Changing a nanobody against the core-binding domain of a XerD-like recombinase

Our starting design was a 124-residue nanobody that sat against a largely helical face of its target, the core-binding domain of the XerD-like tyrosine recombinase from Streptococcus pyogenes. All the structures and binding outcomes here were computed, and none was measured.

The starting design: DVQLVESGGGLVQPGGSLRLSCAASGFLGLITYMGWFRQAPGKEREFIGAINTSSGSTYYAVSEKGRFTISRDNSKNTLYLQMNSLRPEDTAVYYCAASLVPLSRFRPGDFDYWGQGTLVTVSS

The target: MKSYIEPFIASKALSQNSQKAYRYDLQQFCQLVGERVNQDKLLLYQNSIANLSLSAKKRKLSTANQFLYYLY

This is the structural model for those sequences.
């Protein structure tokens, strides 16, 4: 999954700051989830960000969802 | 991304029933809640009810107690709204919505994905 982060970011029309945020979030996501996505790994990620603000959780989950959609 | 498409709206007489459907597609594994809202002309979008996609627990607005039932068919990724004992004041556009984050309140701003809506008209 990590090898697809840069191609994914390149596929989006993002500012440099948005690219940095997406890259950071997706690196953390891939580190926790590993090479294969399953429901247990997704729950682990959701729990790992549970204490963040609502807006931060929405951004991180939106980024992860876009990335997962890109991969399928 | 996530796409939601409502169907089943139409004209119904007072006292009648309708079942609305919301077909979900895209990557759905991060969706935590799905729900229904409605908007009558000149009014704000109003919460009807929601379902937790993991537990199946349902939550309803107090005003809709007893007339509306939310259910989900996991195998078809479809959310339903069964509406009974319809009244003219139920006339509205009905929207399906989905959230990426767990919710303690069900406000329109807390939902990340929205359908285009389906019109329900209750009139004789």

Numbering ran sequentially along each chain, without an antibody scheme. In the binder's first binding loop, CDR1, F27 lay against target L42, N65, L68, Y69 and Y72, and L30 against target L42, Q46, A64 and N65. In CDR3, L100 met target L61, S62 and N65, while V101 met target L54, K57 and K58. That lysine also made a salt bridge with binder D112 and a backbone hydrogen bond with binder D110. From the framework, D1 hydrogen-bonded to target N65. This was our first working design.

The first candidate, F27->Y/S54->R, was predicted to bind more tightly. Y27 kept most of the old ring's contacts, giving up target Y72 but adding a backbone hydrogen bond to target N65. In CDR2, the long arginine reached target Q46 with a hydrogen bond, where serine had had no stable partner. Either change could have helped, and both entered the working design.

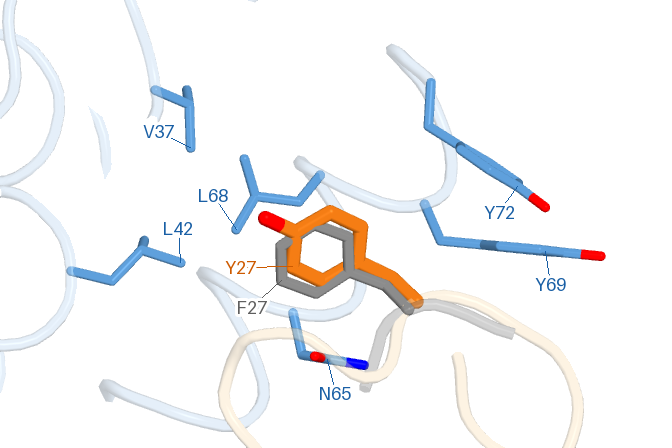
Binder F27->Y with target L42, N65, L68, Y69 and Y72, showing the old side chain in gray, the new in orange and target residues in blue. Dashes in these pictures mark polar contacts in a single prediction; a bond that most other predictions lack is treated as absent in the text.

With L30->A/R54->S, computed binding went down sharply. Leucine had nestled among target L42, Q46, A64, N65 and L68, whereas alanine held none of them steadily. Serine lost the bond to target Q46, and the nanobody sat differently. A methyl group was probably too small for the leucine's place, though the two losses could not be separated.

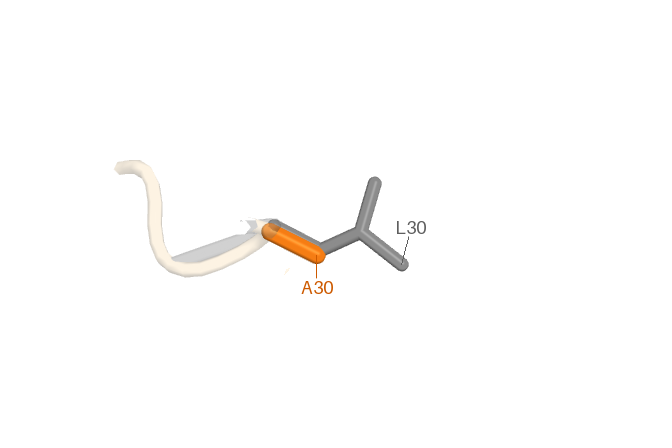
Binder L30->A, with the old binder overlaid on the candidate's pose.

Y27->F/P108->A was expected to be a weaker binder. Phenylalanine retained the tyrosine's contacts and even added target Y72, while binder position 108 had no lasting contact either way. The backbone bond to target K58 moved from binder G109 to D110. These contacts did not explain the decline.

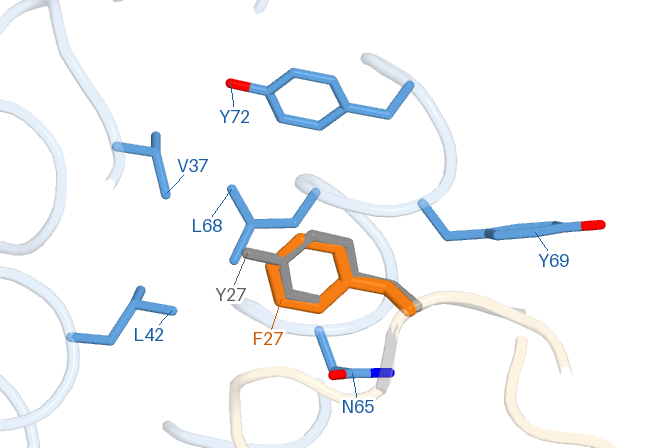
Binder Y27->F beside target L42, N65, L68, Y69 and Y72.

Next came P102->D/R105->D/D112->T, and the modelled interaction got slightly stronger. Threonine only grazed target K58, so the old salt bridge was evidently dispensable in this combination. Neither new aspartate engaged the target, but binder D110 now rested against target L54. A more negative CDR3 may have suited the neighbourhood of target K57 and K58. All three changes were carried forward.

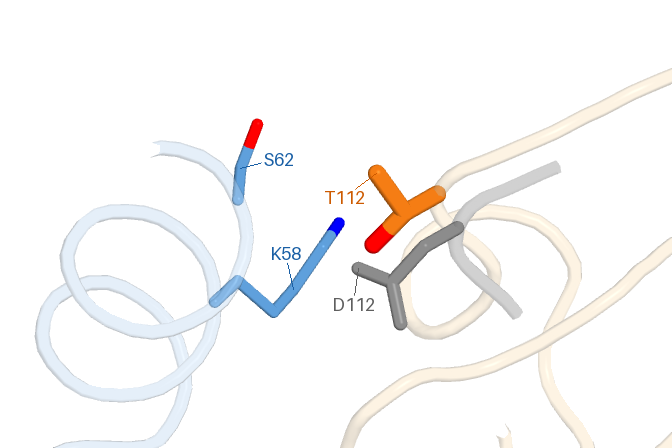
Binder D112->T near target K58 and S62.

Y27->F/T32->S left computed binding about where it was. The ring lost target Y72, and binder position 32 just brushed target Q46 before and after. Binder D1 gained contact with target Q66, while binder L30 and R54 lost their links to target L68 and Q46, respectively. The tyrosine hydroxyl seemed inessential here, but the working design stayed unchanged.

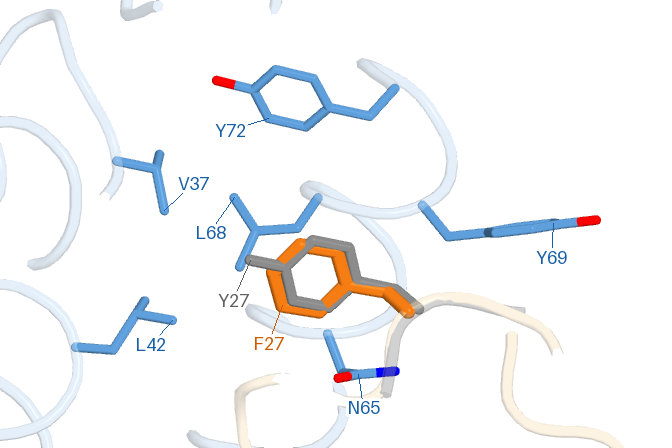
Binder Y27->F among target L42, N65, L68, Y69 and Y72.

N52->R/G109->E was predicted to stabilize the complex slightly. Binder position 52 had no regular partner in either form, and E109 made the same backbone bond to target K58 as glycine had. An acid near that lysine might have helped, but no new contact accounted for the gain. Both changes joined the working design.

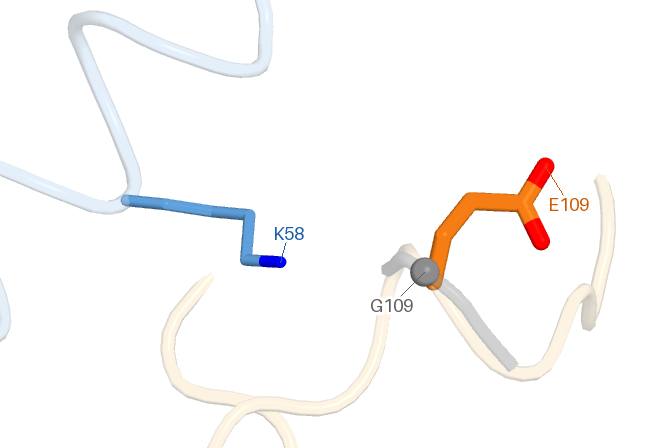
Binder G109->E beside target K58.

The candidate L30->H/R54->Q/V101->L was predicted to bind far more weakly, and it could not be placed reliably. In the working design, L30 and V101 had supplied hydrophobic packing, while R54 had lain against target L43 and bonded to target Q39. A polar ring at 30 or extra bulk at 101 might have spoiled the fit, but no single change could be blamed.

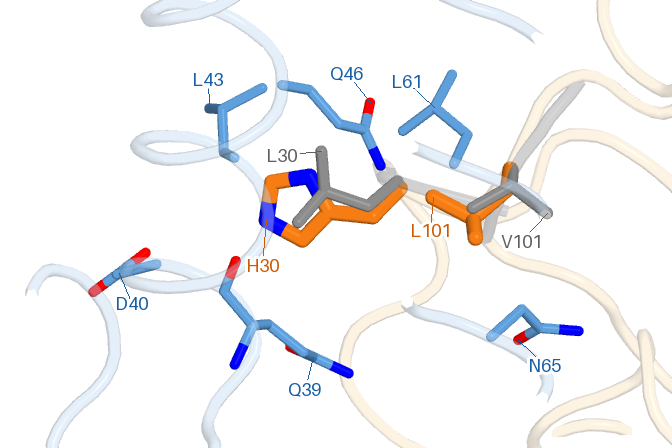
Binder L30->H/V101->L with target Q39, L43, Q46, L61 and N65, the old binder overlaid on the candidate's pose.

For Y27->Q/L30->H/F111->Q, the modelled interaction got much weaker, leaving no trustworthy arrangement. Binder Y27 and L30 had together covered target L42 and L68, and more polar replacements presumably suited those leucines poorly. F111 had only skimmed target K58, although it might have supported its own loop.

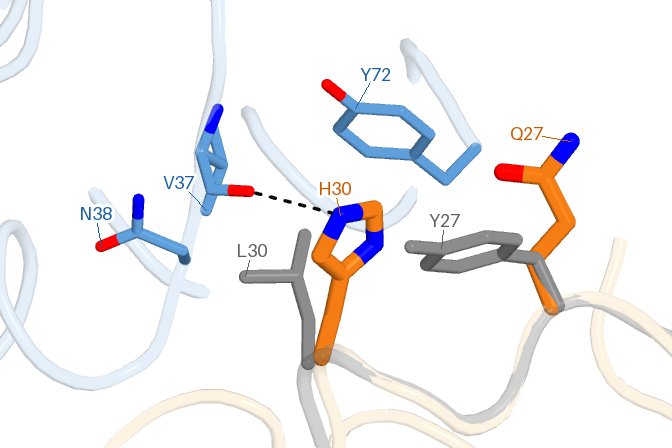
Binder Y27->Q/L30->H with target V37, N38 and Y72, the old binder overlaid on the candidate's pose.

G26->L/L100->S/E109->Q sent computed binding down steeply. Serine kept target L61, lost S62 and formed hydrogen bonds to target N65 and, through backbone, Q46. Q109 retained the backbone bond to target K58. In CDR1, however, L26 found no stable contact, and Y27 lost target L42 and its bond to N65, as binder D1 lost its own bond to that asparagine. New hydrogen bonds apparently could not repay a disturbed fit.

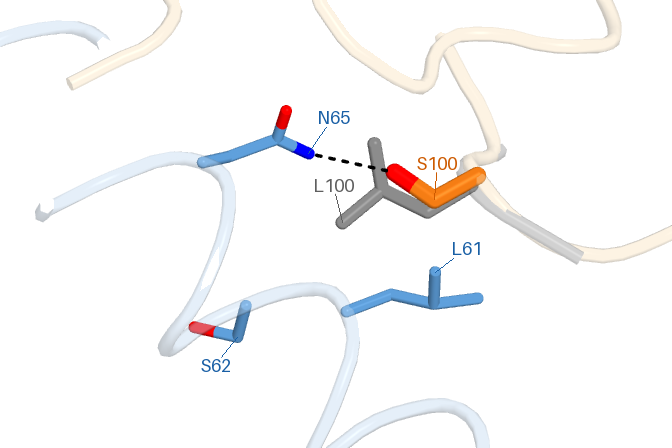
Binder L100->S near target L61, S62 and N65.

Y27->T/Y113->H was expected to be a much weaker binder. Y27 had spread across the patch around target L68 and Y69, and both tyrosines had hydrogen-bonded to target N65. The new placement was too uncertain to read, but a small threonine seemed unlikely to cover the ring's surface.

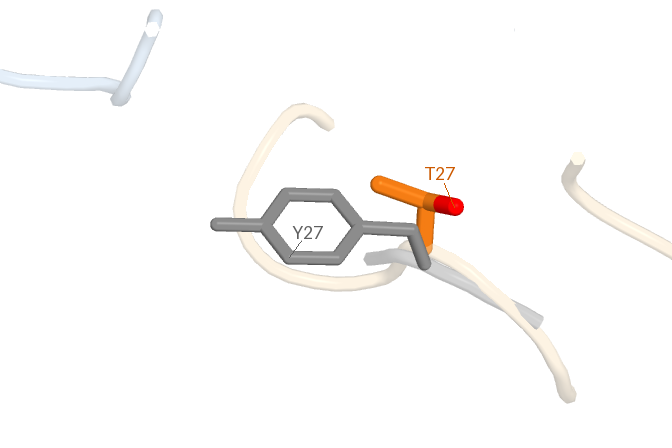
Binder Y27->T, with the old binder overlaid on the candidate's pose.

Y27->F/G29->F/E109->G was predicted to destabilize the complex greatly, and no dependable pose emerged. Earlier designs had accommodated both F27 and G109, so suspicion fell on position 29. Its glycine had lightly touched target Q39 and L42, where a bulky ring may have lacked room.

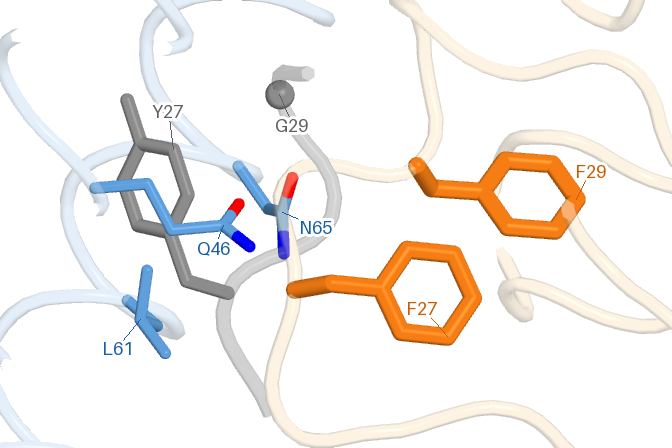
Binder Y27->F/G29->F with target Q46, L61 and N65, the old binder overlaid on the candidate's pose.

With R54->I/V101->E/E109->Y, computed binding went far down and the placement became unreliable. Valine had fitted against target L54, K57 and K58. Lysines might seem to invite glutamate, but their long hydrocarbon stems also offer a greasy surface, where burying a charge could be costly. Replacing the arginine that had bonded to target Q39, or the acid near target K58, could also have contributed.

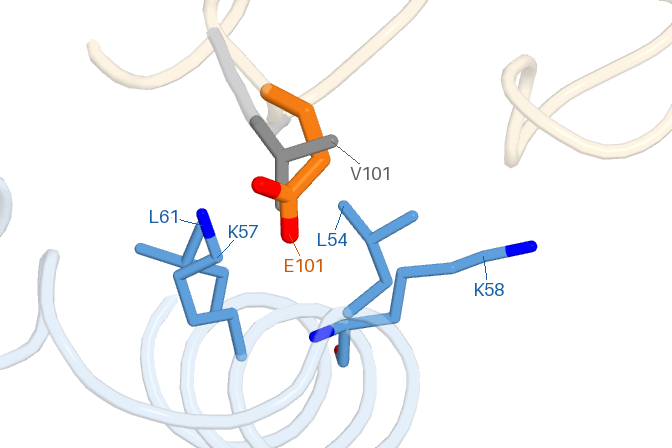
Binder V101->E with target L54, K57, K58 and L61.

The single change L30->I was predicted to bind far more weakly. Leucine's contacts with target L42, Q46, A64, N65 and L68 gave way to an uncertain pose. Isoleucine has the same size and a similar greasiness but branches closer to the backbone, which suggested that shape mattered at this position.

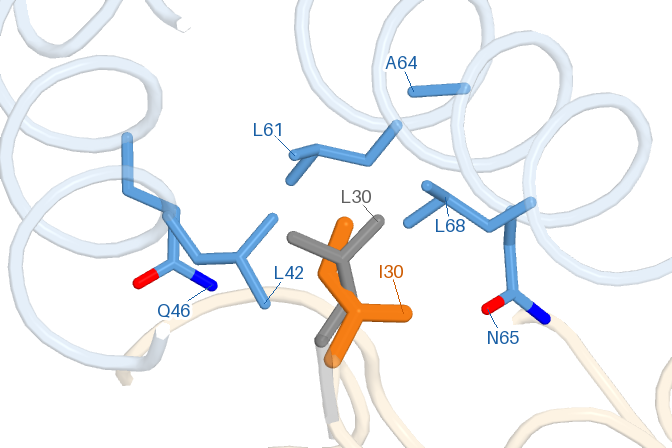
Binder L30->I among target L42, Q46, A64, N65 and L68.

L100->S/T112->Y made the modelled interaction much weaker, with no convincing placement. Leucine had covered target L61 and S62, while threonine had hardly reached target K58. Both candidates carrying S100 had now fared badly, consistent with a need for hydrophobic bulk there, though neither isolated that change.

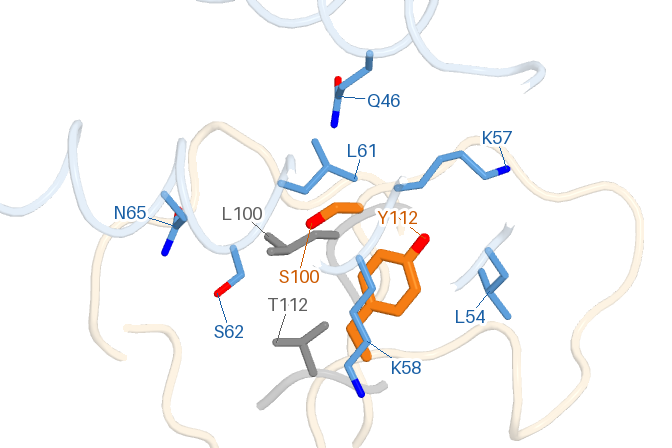
Binder L100->S/T112->Y with target K58, L61, S62 and N65.

After Y33->D, computed binding went up slightly. Neither residue made sustained contact with the target, but binder D110 gained a salt bridge to target K58. The benefit was presumably indirect, through loop position or overall charge, and D33 entered the working design.

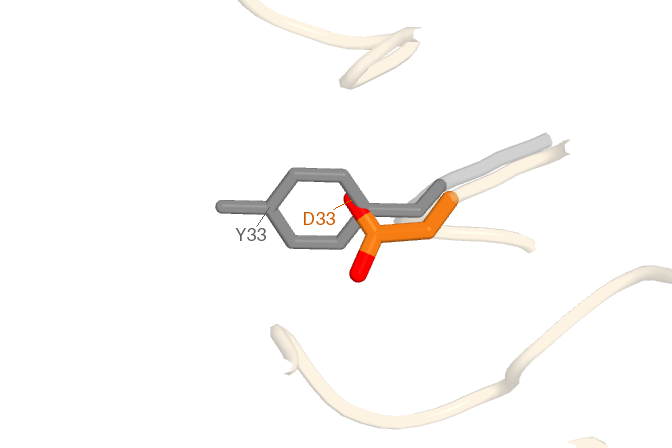
Binder Y33->D in close-up.

Y27->F/R54->S was predicted to destabilize the complex. Phenylalanine lost target Y72, and serine gave up both the contact with target L43 and the hydrogen bond to target Q46. This reversal agreed with the first candidate. Since F27 had once been tolerated, losing arginine plausibly mattered, but its share remained unresolved.

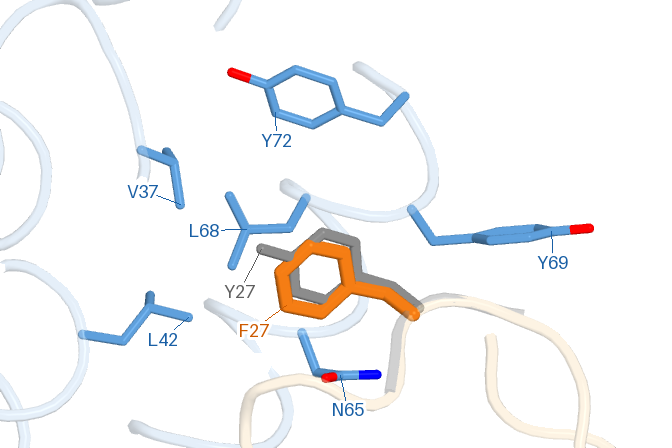
Binder Y27->F with target L42, N65, L68, Y69 and Y72.

Y27->L/L30->T/L100->W was expected to be a far weaker binder, and its position on the target was unclear. It removed the ring beside target Y69, put a small polar residue where leucine had met target A64, and enlarged the side chain that had covered target L61. Any of these could have upset the packing.

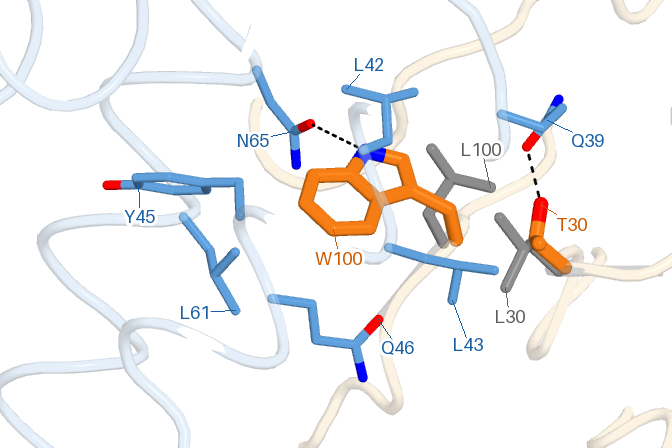
Binder L30->T/L100->W with target L42, Q46, L61 and N65, the old binder overlaid on the candidate's pose.

With G26->Y, the modelled interaction got much weaker. Glycine had scarcely met target Y69, whereas tyrosine lay against it and hydrogen-bonded to its backbone. But binder Y27 lost target L42, L68 and the bond to N65, while binder L28 moved onto target L68 and Y72. The new ring seemed to win its contacts by rearranging CDR1 at its neighbour's expense.

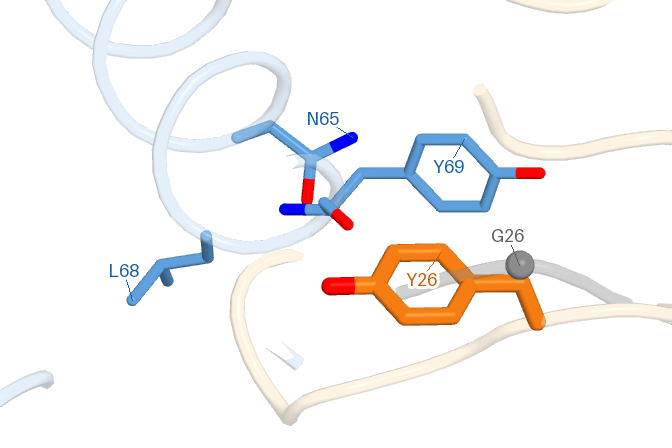
Binder G26->Y beside target N65, L68 and Y69.

The best design overall therefore carried F27->Y/Y33->D/N52->R/S54->R/P102->D/R105->D/G109->E/D112->T. It was predicted to bind far more tightly than the start, with a confidently modelled interface.

Its sequence: DVQLVESGGGLVQPGGSLRLSCAASGYLGLITDMGWFRQAPGKEREFIGAIRTRSGSTYYAVSEKGRFTISRDNSKNTLYLQMNSLRPEDTAVYYCAASLVDLSDFRPEDFTYWGQGTLVTVSS

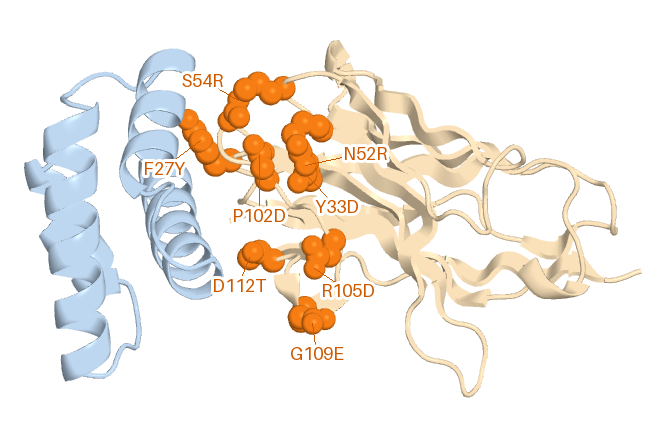
The whole final complex, with the target pale blue, the binder pale orange and side chains that differ from the start as orange spheres.

What, then, did this target want? The predictions favored an aromatic ring at binder position 27, with tyrosine perhaps ahead of phenylalanine, and specifically leucine at 30, together covering the patch around target L42, N65 and L68. They favored keeping hydrophobic L100 and V101 against the stretch from target L54 to N65, although neither was changed alone. Around that core, the preferred design had binder R54 reaching target L43 and Q46, binder D1 and Y113 bonding to target N65, and an acidic CDR3 near target K58.

The predictions argued against bulk at binder G26 and probably G29, against even isoleucine at 30, and, less certainly, against small or polar replacements for the other packing residues. Above all, they disfavored new contacts that came at the cost of the existing fit of CDR1.